A leucine on a loop of our target offers an oily handhold in a site otherwise rich in acidic side chains, and the starting antibody reaches it with both chains. The target is a bacterial HicB family antitoxin, from a type II toxin-antitoxin system.

Here is the target: MRYAYPCELTPEEDGGFSASFPDVPEALTCGDDRAEALAMAEDALAVALGAYVRGREDVPRPGPLQPGQVMVAVPSAVAVELAL

And here is the starting antibody Fv: VH: QVQLQESGPELVKPGASVKISCKASGYTLTSFNMSWVKQSNGKSLEWIGIILPGKNIINYNQKFKGKATLTVDQASSTAYMQLNSLTSEDSAVYYCVRMKRTYQRIYYWGQGTTLTVSS VL: DIVLTQSPSSIYASLGERVTLTCKASQDVFKQVNWFQQKPGKSPKTLIYRASNLVDGVPSRFSGGGSGQDYSLTISSLEFEDIGIYYCLQGLLLPQTFGGGTRLEIK

Predicted complex (target, then binder):
């Protein structure tokens, strides 16, 4: 089973993007362009989800993809931990 | 030029509430994130929370849930932090901080608001 | 919460010396570390973002580095105006967290 979470990329006034996850609010990061923002978002998501697993807490489930959002996949190693 | 002007020093009694203001100029308040930071004993820094007005998102440090309430007034370009049920442990300098995480990552800090809670 | 541990807690150094401050994170923060300087009686100022990027207008004697859990700030040749407290901050996850600070003083 693959895990992916909706990510909202918001252009910032001075350039770049902020990246937020409606379902994982602690994973809030940014980048100088779209590619960097998504890379930072993937790292933040992986760490945030791993913390739920290590804390033996219920992992937030991904909600539906909304217009303008992109799905960010969880790295395979973290996905295995989530499935167990 | 970006400027953050905080309200002046406060001396309050234990158990009271206080509302600290942070007036922003030189940028559109709703276009940027605003954080609040507590500095205790002139050294220890703690992040209180962040408000993203354009996305209607507020995230609090768990230590400050129920203690702090963050709001903004877009019409006056002013951010607010209310602190409730004050104790001597709330005595500190409080900063509003514009969180810019893109190009240059420049943080703009208010001048600080000194809060003294004493009986 | 991600814990940042700064060391040393204080540095006493001579003008012109090379000074290095460290910041250790409790887990990988993917270079999302900022460094701030707070001079006596002033608000903090950003020096370095994303571990190694110098903010425009900050003197070139300042540099940052590191990866994973281990980060550093270096002042290549200490000047009198560099007196103050230096903080690291992780921006990977909320809540954002600061190190305890390193106080820098001139002998």
């Amino acid at each position: 089973m693959r895990y992916a979470y909706p990510c909202e990329l918001t252009p910032e006034e001075d350039g770049g993007f902020s990246a937020s996850f409606p379902d994982v609010p602690e994973a809030l990061t940014c980048g100088d362009d779209r590619a960097e923002a998504l890379a930072m978002a993937e790292d933040a998501l992986a760490v945030a989800l791993g913390a739920y697993v290590r804390g033996r807490e219920d992992v937030p489930r991904p909600g539906p993809l909304q217009p303008g959002q992109v799905m960010v996949a969880v790295p395979s190693a973290v996905a295995v931990e989530l499935a167990l | 030029q970006v400027q953050l002007q905080e309200s002046g020093p406060e001396l309050v009694k234990p158990g009271a509430s206080v509302k600290i203001s942070c007036k922003a100029s030189g940028y559109t308040l709703t276009s940027f994130n605003m954080s609040w930071v507590k500095q205790s004993n002139g050294k220890s820094l703690e992040w209180i929370g962040i408000i993203l007005p354009g996305k209607n998102i507020i995230n609090y440090n768990q230590k400050f849930k129920g203690k702090a309430t963050l709001t903004v007034d877009q019409a006056s370009s002013t951010a607010y932090m209310q602190l409730n049920s004050l104790t001597s442990e709330d005595s500190a300098v409080y900063y509003c901080v514009r969180m810019k995480r893109t190009y240059q990552r420049i943080y703009y800090w208010g001048q600080g608001t000194t809060l003294t809670v004493s009986s | 919460d991600i814990v940042l541990t700064q060391s040393p807690s204080s540095i006493y150094a001579s003008l012109g010396e090379r000074v290095t401050l460290t910041c250790k994170a409790s887990q990988d923060v993917f270079k999302q570390v900022n460094w701030f300087q707070q001079k006596p009686g002033k608000s903090p100022k950003t020096l370095i973002y994303r571990a190694s990027n110098l903010v425009d207008g900050v003197p070139s004697r300042f540099s940052g580095g590191g990866s994973g859990q281990d980060y550093s700030l270096t002042i290549s040749s200490l000047e009198f105006e560099d007196i103050g407290i230096y903080y690291c901050l992780q921006g990977l996850l909320l809540p954002q967290t600061f190190g305890g600070g390193t106080r820098l003083e001139i002998k």

Every structure and binding effect we will see is a computed prediction, not a measurement, and may be mistaken. Numbering runs sequentially along each chain. Antibody residues are marked HC or LC, for heavy or light chain, and unmarked residues are the target's.

That leucine is L28, and HC I50, HC L52 and LC L94 gather around it. Nearby, LC F30, LC L92 and LC L93 lie against a helix bearing A44 and V47, while antibody lysines and an arginine meet the surrounding acids. Each step modifies the best design so far, which we call the baseline.

We begin in CDR-L2 with LC R50H, and predicted affinity is about the same. The arginine forms salt bridges with D32 and E36, whereas the shorter, mostly neutral histidine rests against M40. Those bridges seem dispensable, or the new packing compensates.

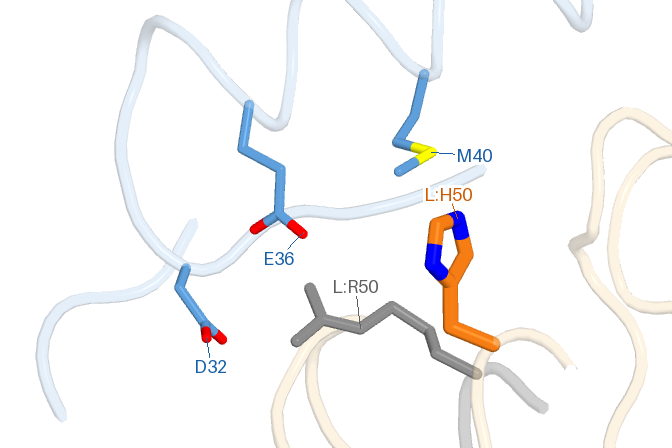
LC R50H with target D32, E36 and M40, showing the old side chain in gray, the new one in orange and the target's residues in blue. Throughout, dashed lines are the polar contacts of just the one model drawn; the discussion ignores those that don't recur across predictions.

Pairing LC R50K with HC R105N, in CDR-H3, also leaves predicted affinity level. Lysine keeps the positive charge and the bridge to E36, but not the one to D32. HC R105 only grazes C30 and G31, so little seems lost when asparagine makes no lasting contact.

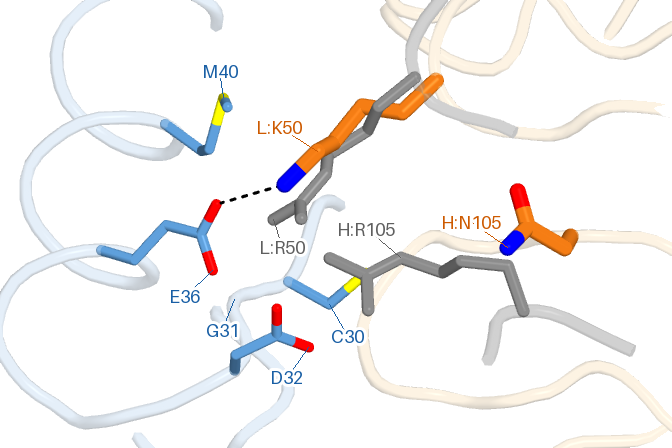
LC R50K and HC R105N with target C30, G31, D32, E36 and M40.

With HC T102N, also in CDR-H3, predicted affinity hardly moves. Threonine just brushes D32 and asparagine finds no stable partner, so we have traded small polar side chains at the margin.

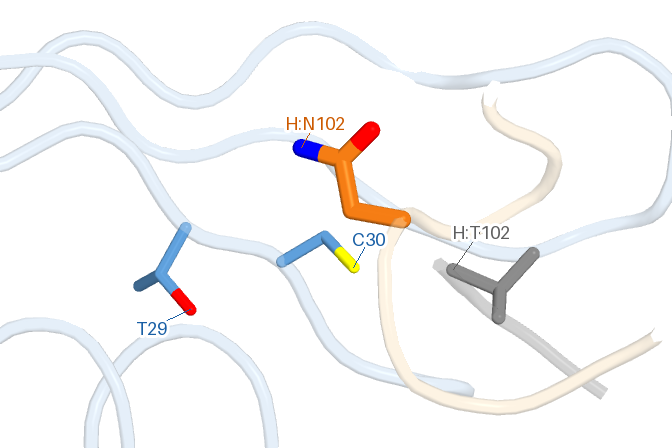
HC T102N near target T29 and C30, with the old binder overlaid on the new pose.

Next come HC F32H, in CDR-H1, and HC R101G, in CDR-H3. Predicted affinity is essentially unchanged. The ring's contacts shift from E13 and D14 to E12 and E13. Glycine gives up the arginine's packing on C30 and only skims the surface, while LC R50 picks up M40.

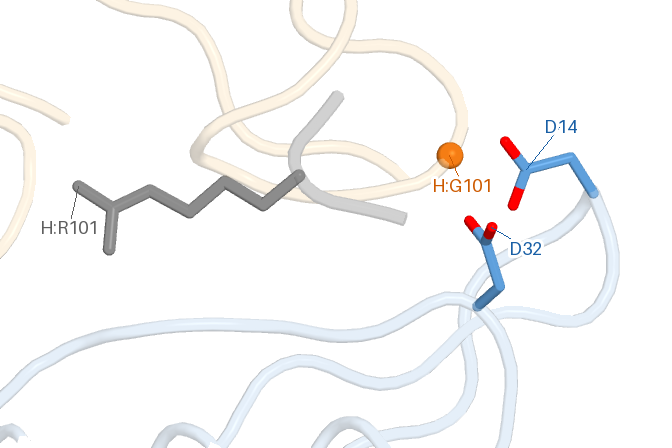
HC R101G near target D14 and D32, with the old binder overlaid on the new pose.

For HC I50V in CDR-H2 together with LC L92W in CDR-L3, predicted affinity is far lower. The original residues cover L28 and the A44/V47 patch respectively. The variant has no reliable pose, so its contacts are unknown. Valine may leave a gap or tryptophan may crowd the helix, and we cannot separate the two.

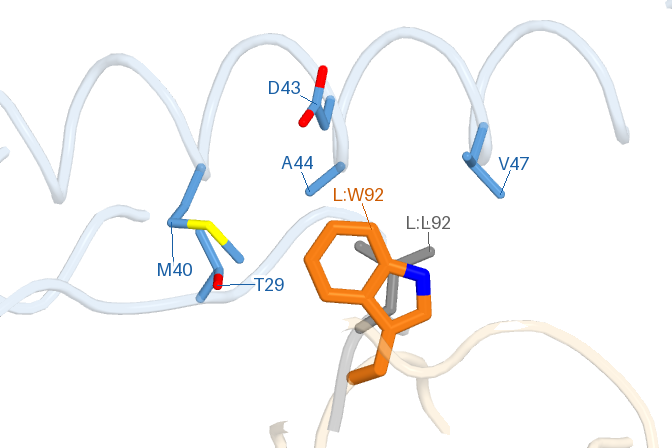
LC L92W with target T29, M40, D43, A44 and V47.

Combining HC R105N with LC L93E, in CDR-L3, gives lower predicted affinity. No trustworthy pose emerges. LC L93 normally sits on A27, A44, V47 and A48, a nonpolar patch where burying a carboxylate should be costly. Since HC R105N was tolerated in another pairing, suspicion falls on the glutamate.

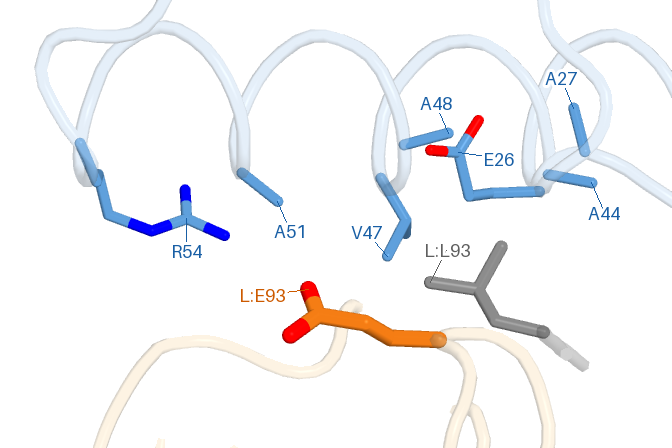
LC L93E with target E26, A27, A44, V47 and A48.

Now take LC L92Q and LC L93F together: predicted affinity is lower. Both leucines touch A44 and V47, and without them the placement is uncertain. A polar amide may suit that surface poorly, and a rigid ring may not fit.

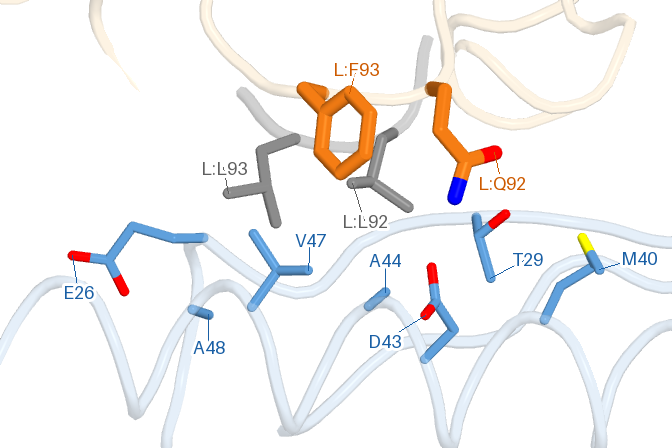
LC L92Q and LC L93F with target D43, A44, V47 and A48.

HC R105K with LC L93R likewise lowers predicted affinity, and the pose is unresolved. The HC substitution preserves the charge at a glancing contact. The LC substitution brings a long, charged side chain to alanines and valine, which seems the likelier problem, however acidic the wider site is.

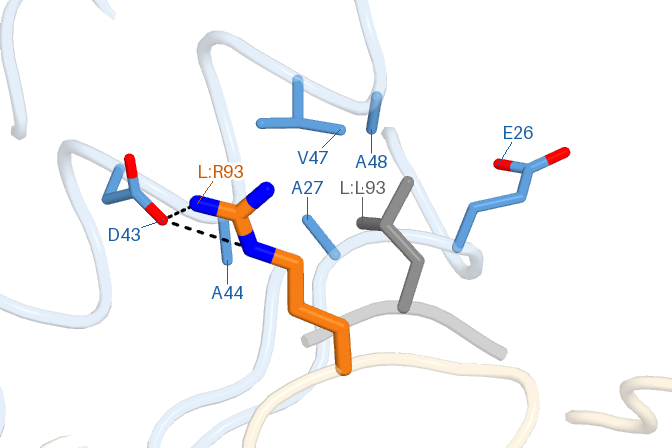
LC L93R with target E26, A27, D43, A44, V47 and A48.

Back in CDR-H2, HC N59W makes no clear difference to predicted affinity. Asparagine lightly touches P25 and E26, and tryptophan settles against P25. Aromatic rings often pair well with proline, but this added contact brings no evident benefit.

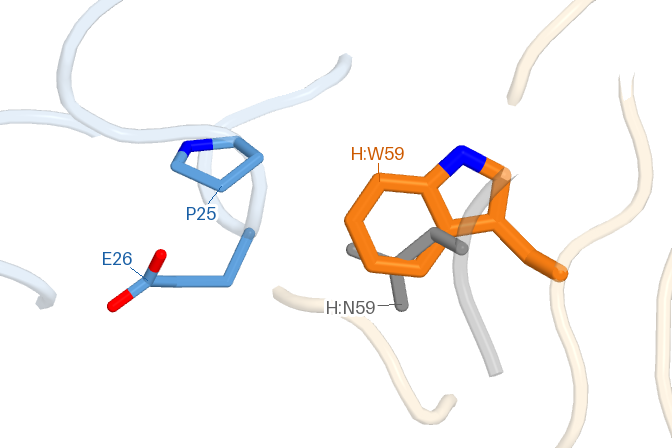
HC N59W with target P25 and E26.

When HC K100L in CDR-H3 accompanies LC L93W, predicted affinity comes out lower. There is no dependable pose to inspect. Leucine cannot keep the lysine's salt bridge to D14, and tryptophan adds considerable bulk against the helix. Either could be responsible.

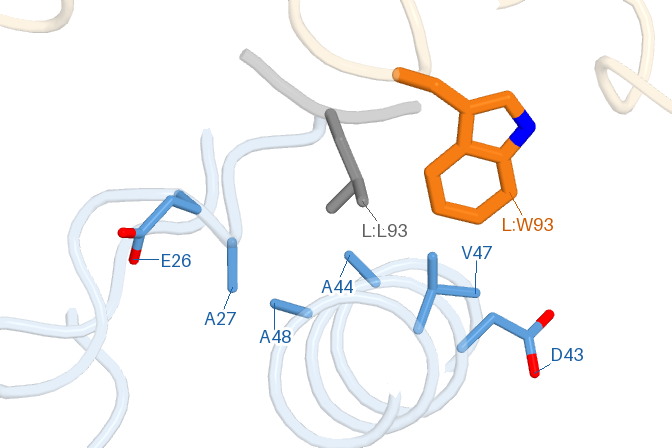
LC L93W with target E26, A27, A44, V47 and A48.

The next step joins HC L52P, in CDR-H2, to LC L93F, and predicted affinity is lower. Again the antibody cannot be placed with confidence. Proline removes a leucine that touches L28 and constrains the backbone. Phenylalanine at LC 93 has now featured in both losing combinations that contain it, though it has not been tested alone.

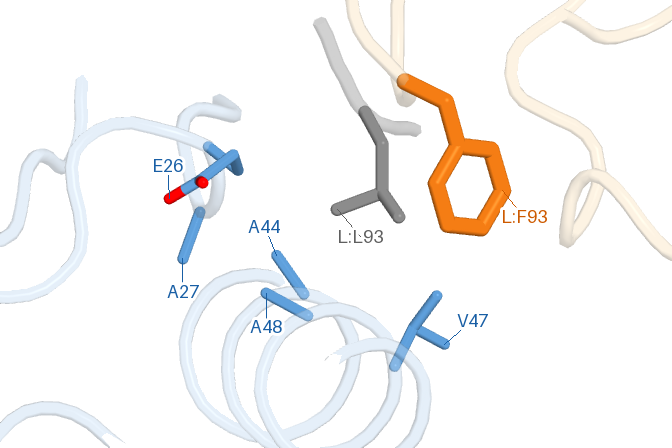
LC L93F with target E26, A27, A44, V47 and A48.

On its own, HC I50S yields lower predicted affinity. The pose is uncertain, but here we can assign the effect to a single substitution. Isoleucine packs against L28, and a small, polar serine probably cannot replace that hydrophobic cover.

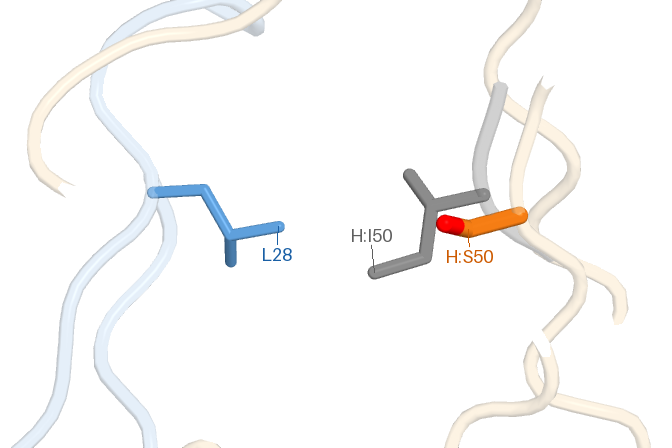
HC I50S with target L28.

HC R101A leaves predicted affinity about where it was. Alanine touches L28 where arginine touched C30, and the salt bridge from HC K55 to E8 disappears. As the glycine variant suggested, this position does not seem to need its charge.

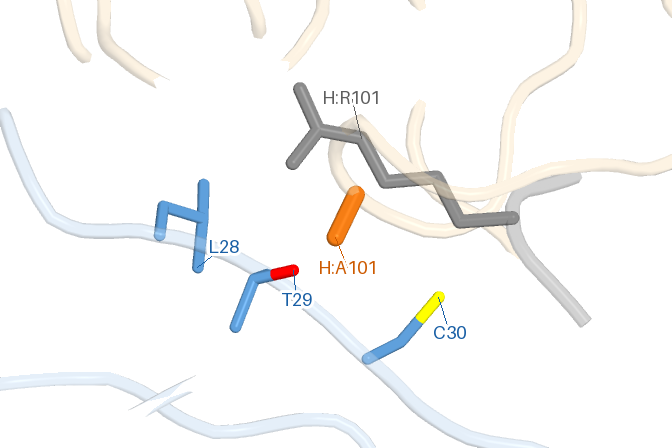
HC R101A near target L28, T29 and C30, with the old binder overlaid on the new pose.

Then we have HC I106L, in CDR-H3, with LC L93V. Predicted affinity is higher, and this becomes the baseline. Neither residue at HC 106 holds a steady contact with the target. The valine gives up A27 but keeps A44, V47 and A48. Elsewhere HC S31 leaves E13, which gains a hydrogen bond from HC T30 and a salt bridge from HC R98, while HC K55 hydrogen-bonds to S20.

A compact nonpolar residue at LC 93 may let the antibody seat better, which would fit the losses accompanying charged and aromatic ones. Still, the credit belongs to the pair.

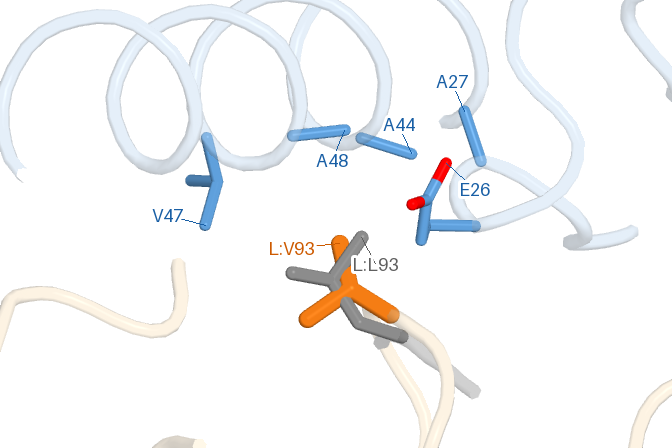
LC L93V with target E26, A27, A44, V47 and A48.

On this baseline, HC R101M and HC T102R make predicted affinity higher again, and both are carried forward. By now HC R101 lies on E12, S18 and C30, and methionine keeps that footprint while adding a backbone hydrogen bond to D14. At HC 102, the threonine's packing along E12, D14, G15 and G16 gives way to an arginine that leans on D14 and also bonds to it through the backbone. The HC R98 bridge to E13 is lost. Because the new bonds use backbone atoms, the gain may reflect how the loop sits more than where its charge is.

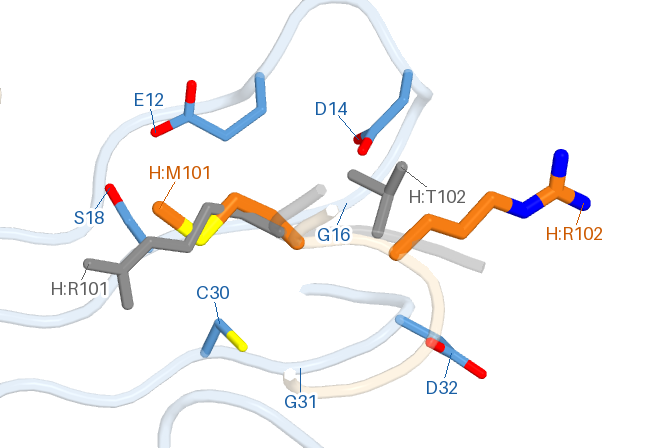
HC R101M and HC T102R with target E12, D14, G16, S18 and C30.

Moving to CDR-H1, HC N33M results in lower predicted affinity. Asparagine has no persistent contact, while methionine reaches S18 and L28. HC K55 regains its bridge to E8, and HC R102 bonds to the backbone of D14. However, hydrogen bonds vanish from HC T30 to E13, HC S31 to E12 and HC K55 to T10. The added bulk may disturb its neighbors more than the packing repays, so we keep the asparagine.

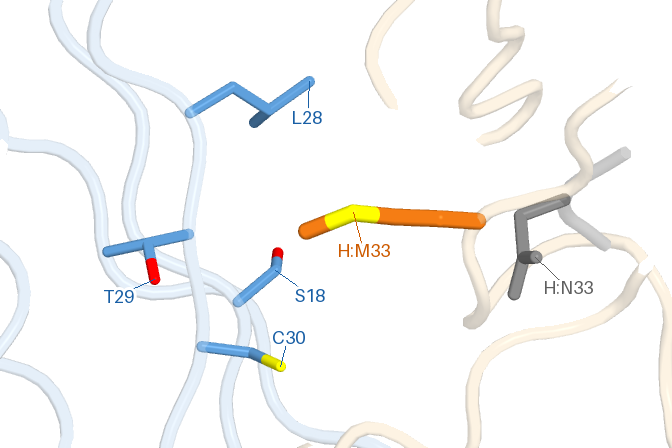
HC N33M with target S18, L28, T29 and C30.

With LC L92I, predicted affinity is higher, and we adopt the substitution. Isoleucine touches D43, A44 and V47 just as leucine does, while LC V93 loses A44. These contacts do not explain the gain, although branching nearer the backbone might fit the helix better.

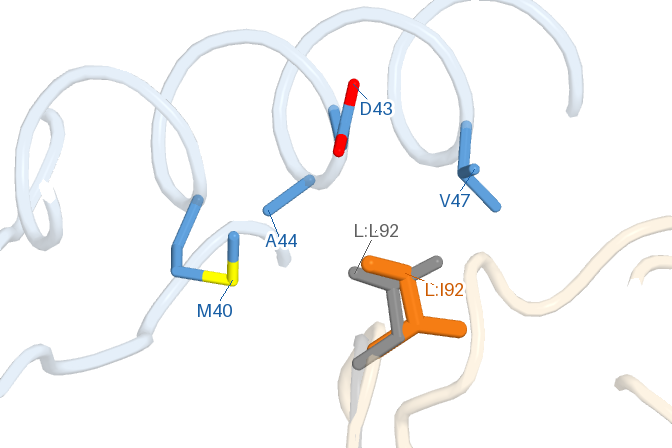
LC L92I with target M40, D43, A44 and V47.

HC G54S, in CDR-H2, has no appreciable effect on predicted affinity. Neither glycine nor serine engages the target steadily. HC T30 gains a backbone hydrogen bond to E13 and HC K55 packs against S20, but the baseline stands.

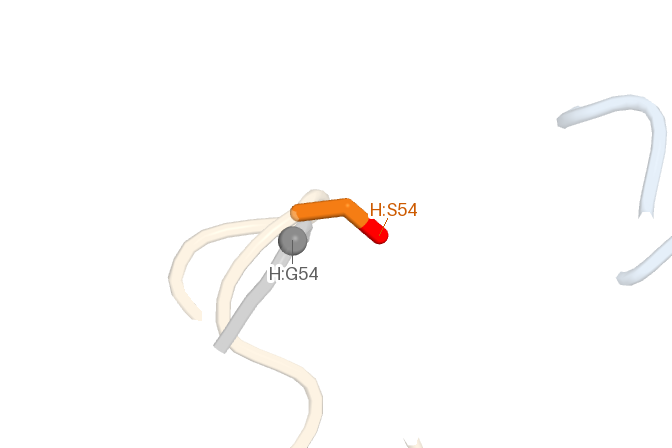
HC G54S, with no target residue close enough to be drawn.

The best design overall therefore carries HC R101M, HC T102R, HC I106L, LC L92I and LC L93V. Its predicted affinity is far higher than at the start, and its interface is modelled with confidence.

Here is its sequence: VH: QVQLQESGPELVKPGASVKISCKASGYTLTSFNMSWVKQSNGKSLEWIGIILPGKNIINYNQKFKGKATLTVDQASSTAYMQLNSLTSEDSAVYYCVRMKMRYQRLYYWGQGTTLTVSS VL: DIVLTQSPSSIYASLGERVTLTCKASQDVFKQVNWFQQKPGKSPKTLIYRASNLVDGVPSRFSGGGSGQDYSLTISSLEFEDIGIYYCLQGIVLPQTFGGGTRLEIK

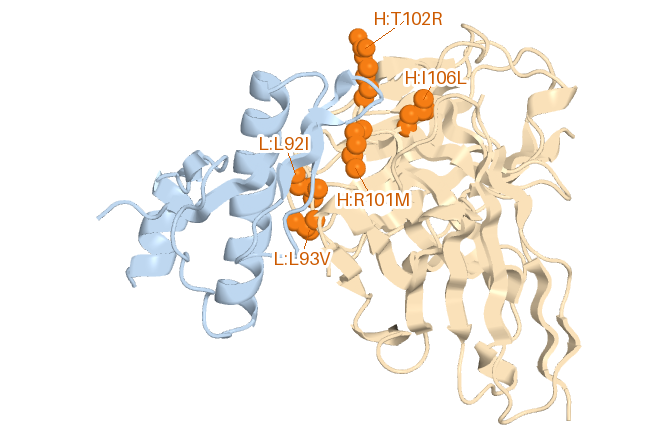
The final complex, with the target in pale blue, the binder in pale orange and side chains that differ from the start as orange spheres.

So what does this target want? The predictions favor hydrophobic cover for L28, supplied by HC I50 and LC L94, with the latter also pairing backbone to backbone with E26. Against the helix, they favor modest, branched nonpolar side chains, isoleucine at LC 92 and valine at LC 93, alongside LC F30.

They also favor a CDR-H3 whose backbone bonds to D14 and D32, with HC M101 lying across E12, S18 and C30 and HC R102 against D14. Polar partners complete the modelled interface: HC K55 at E8, T10 and S20, HC R105 at the L28 backbone, HC Q104 and LC R50 at E36, and LC Q27 at R54. Of these, LC R50 tolerates replacement in the starting design.

The predictions argue against serine at HC 50 and methionine at HC 33. They also disfavor charged or aromatic residues at LC 93, and tryptophan or glutamine at LC 92, although those are seen only in combinations. On this surface, the fit of a side chain appears to matter more than simply adding contacts.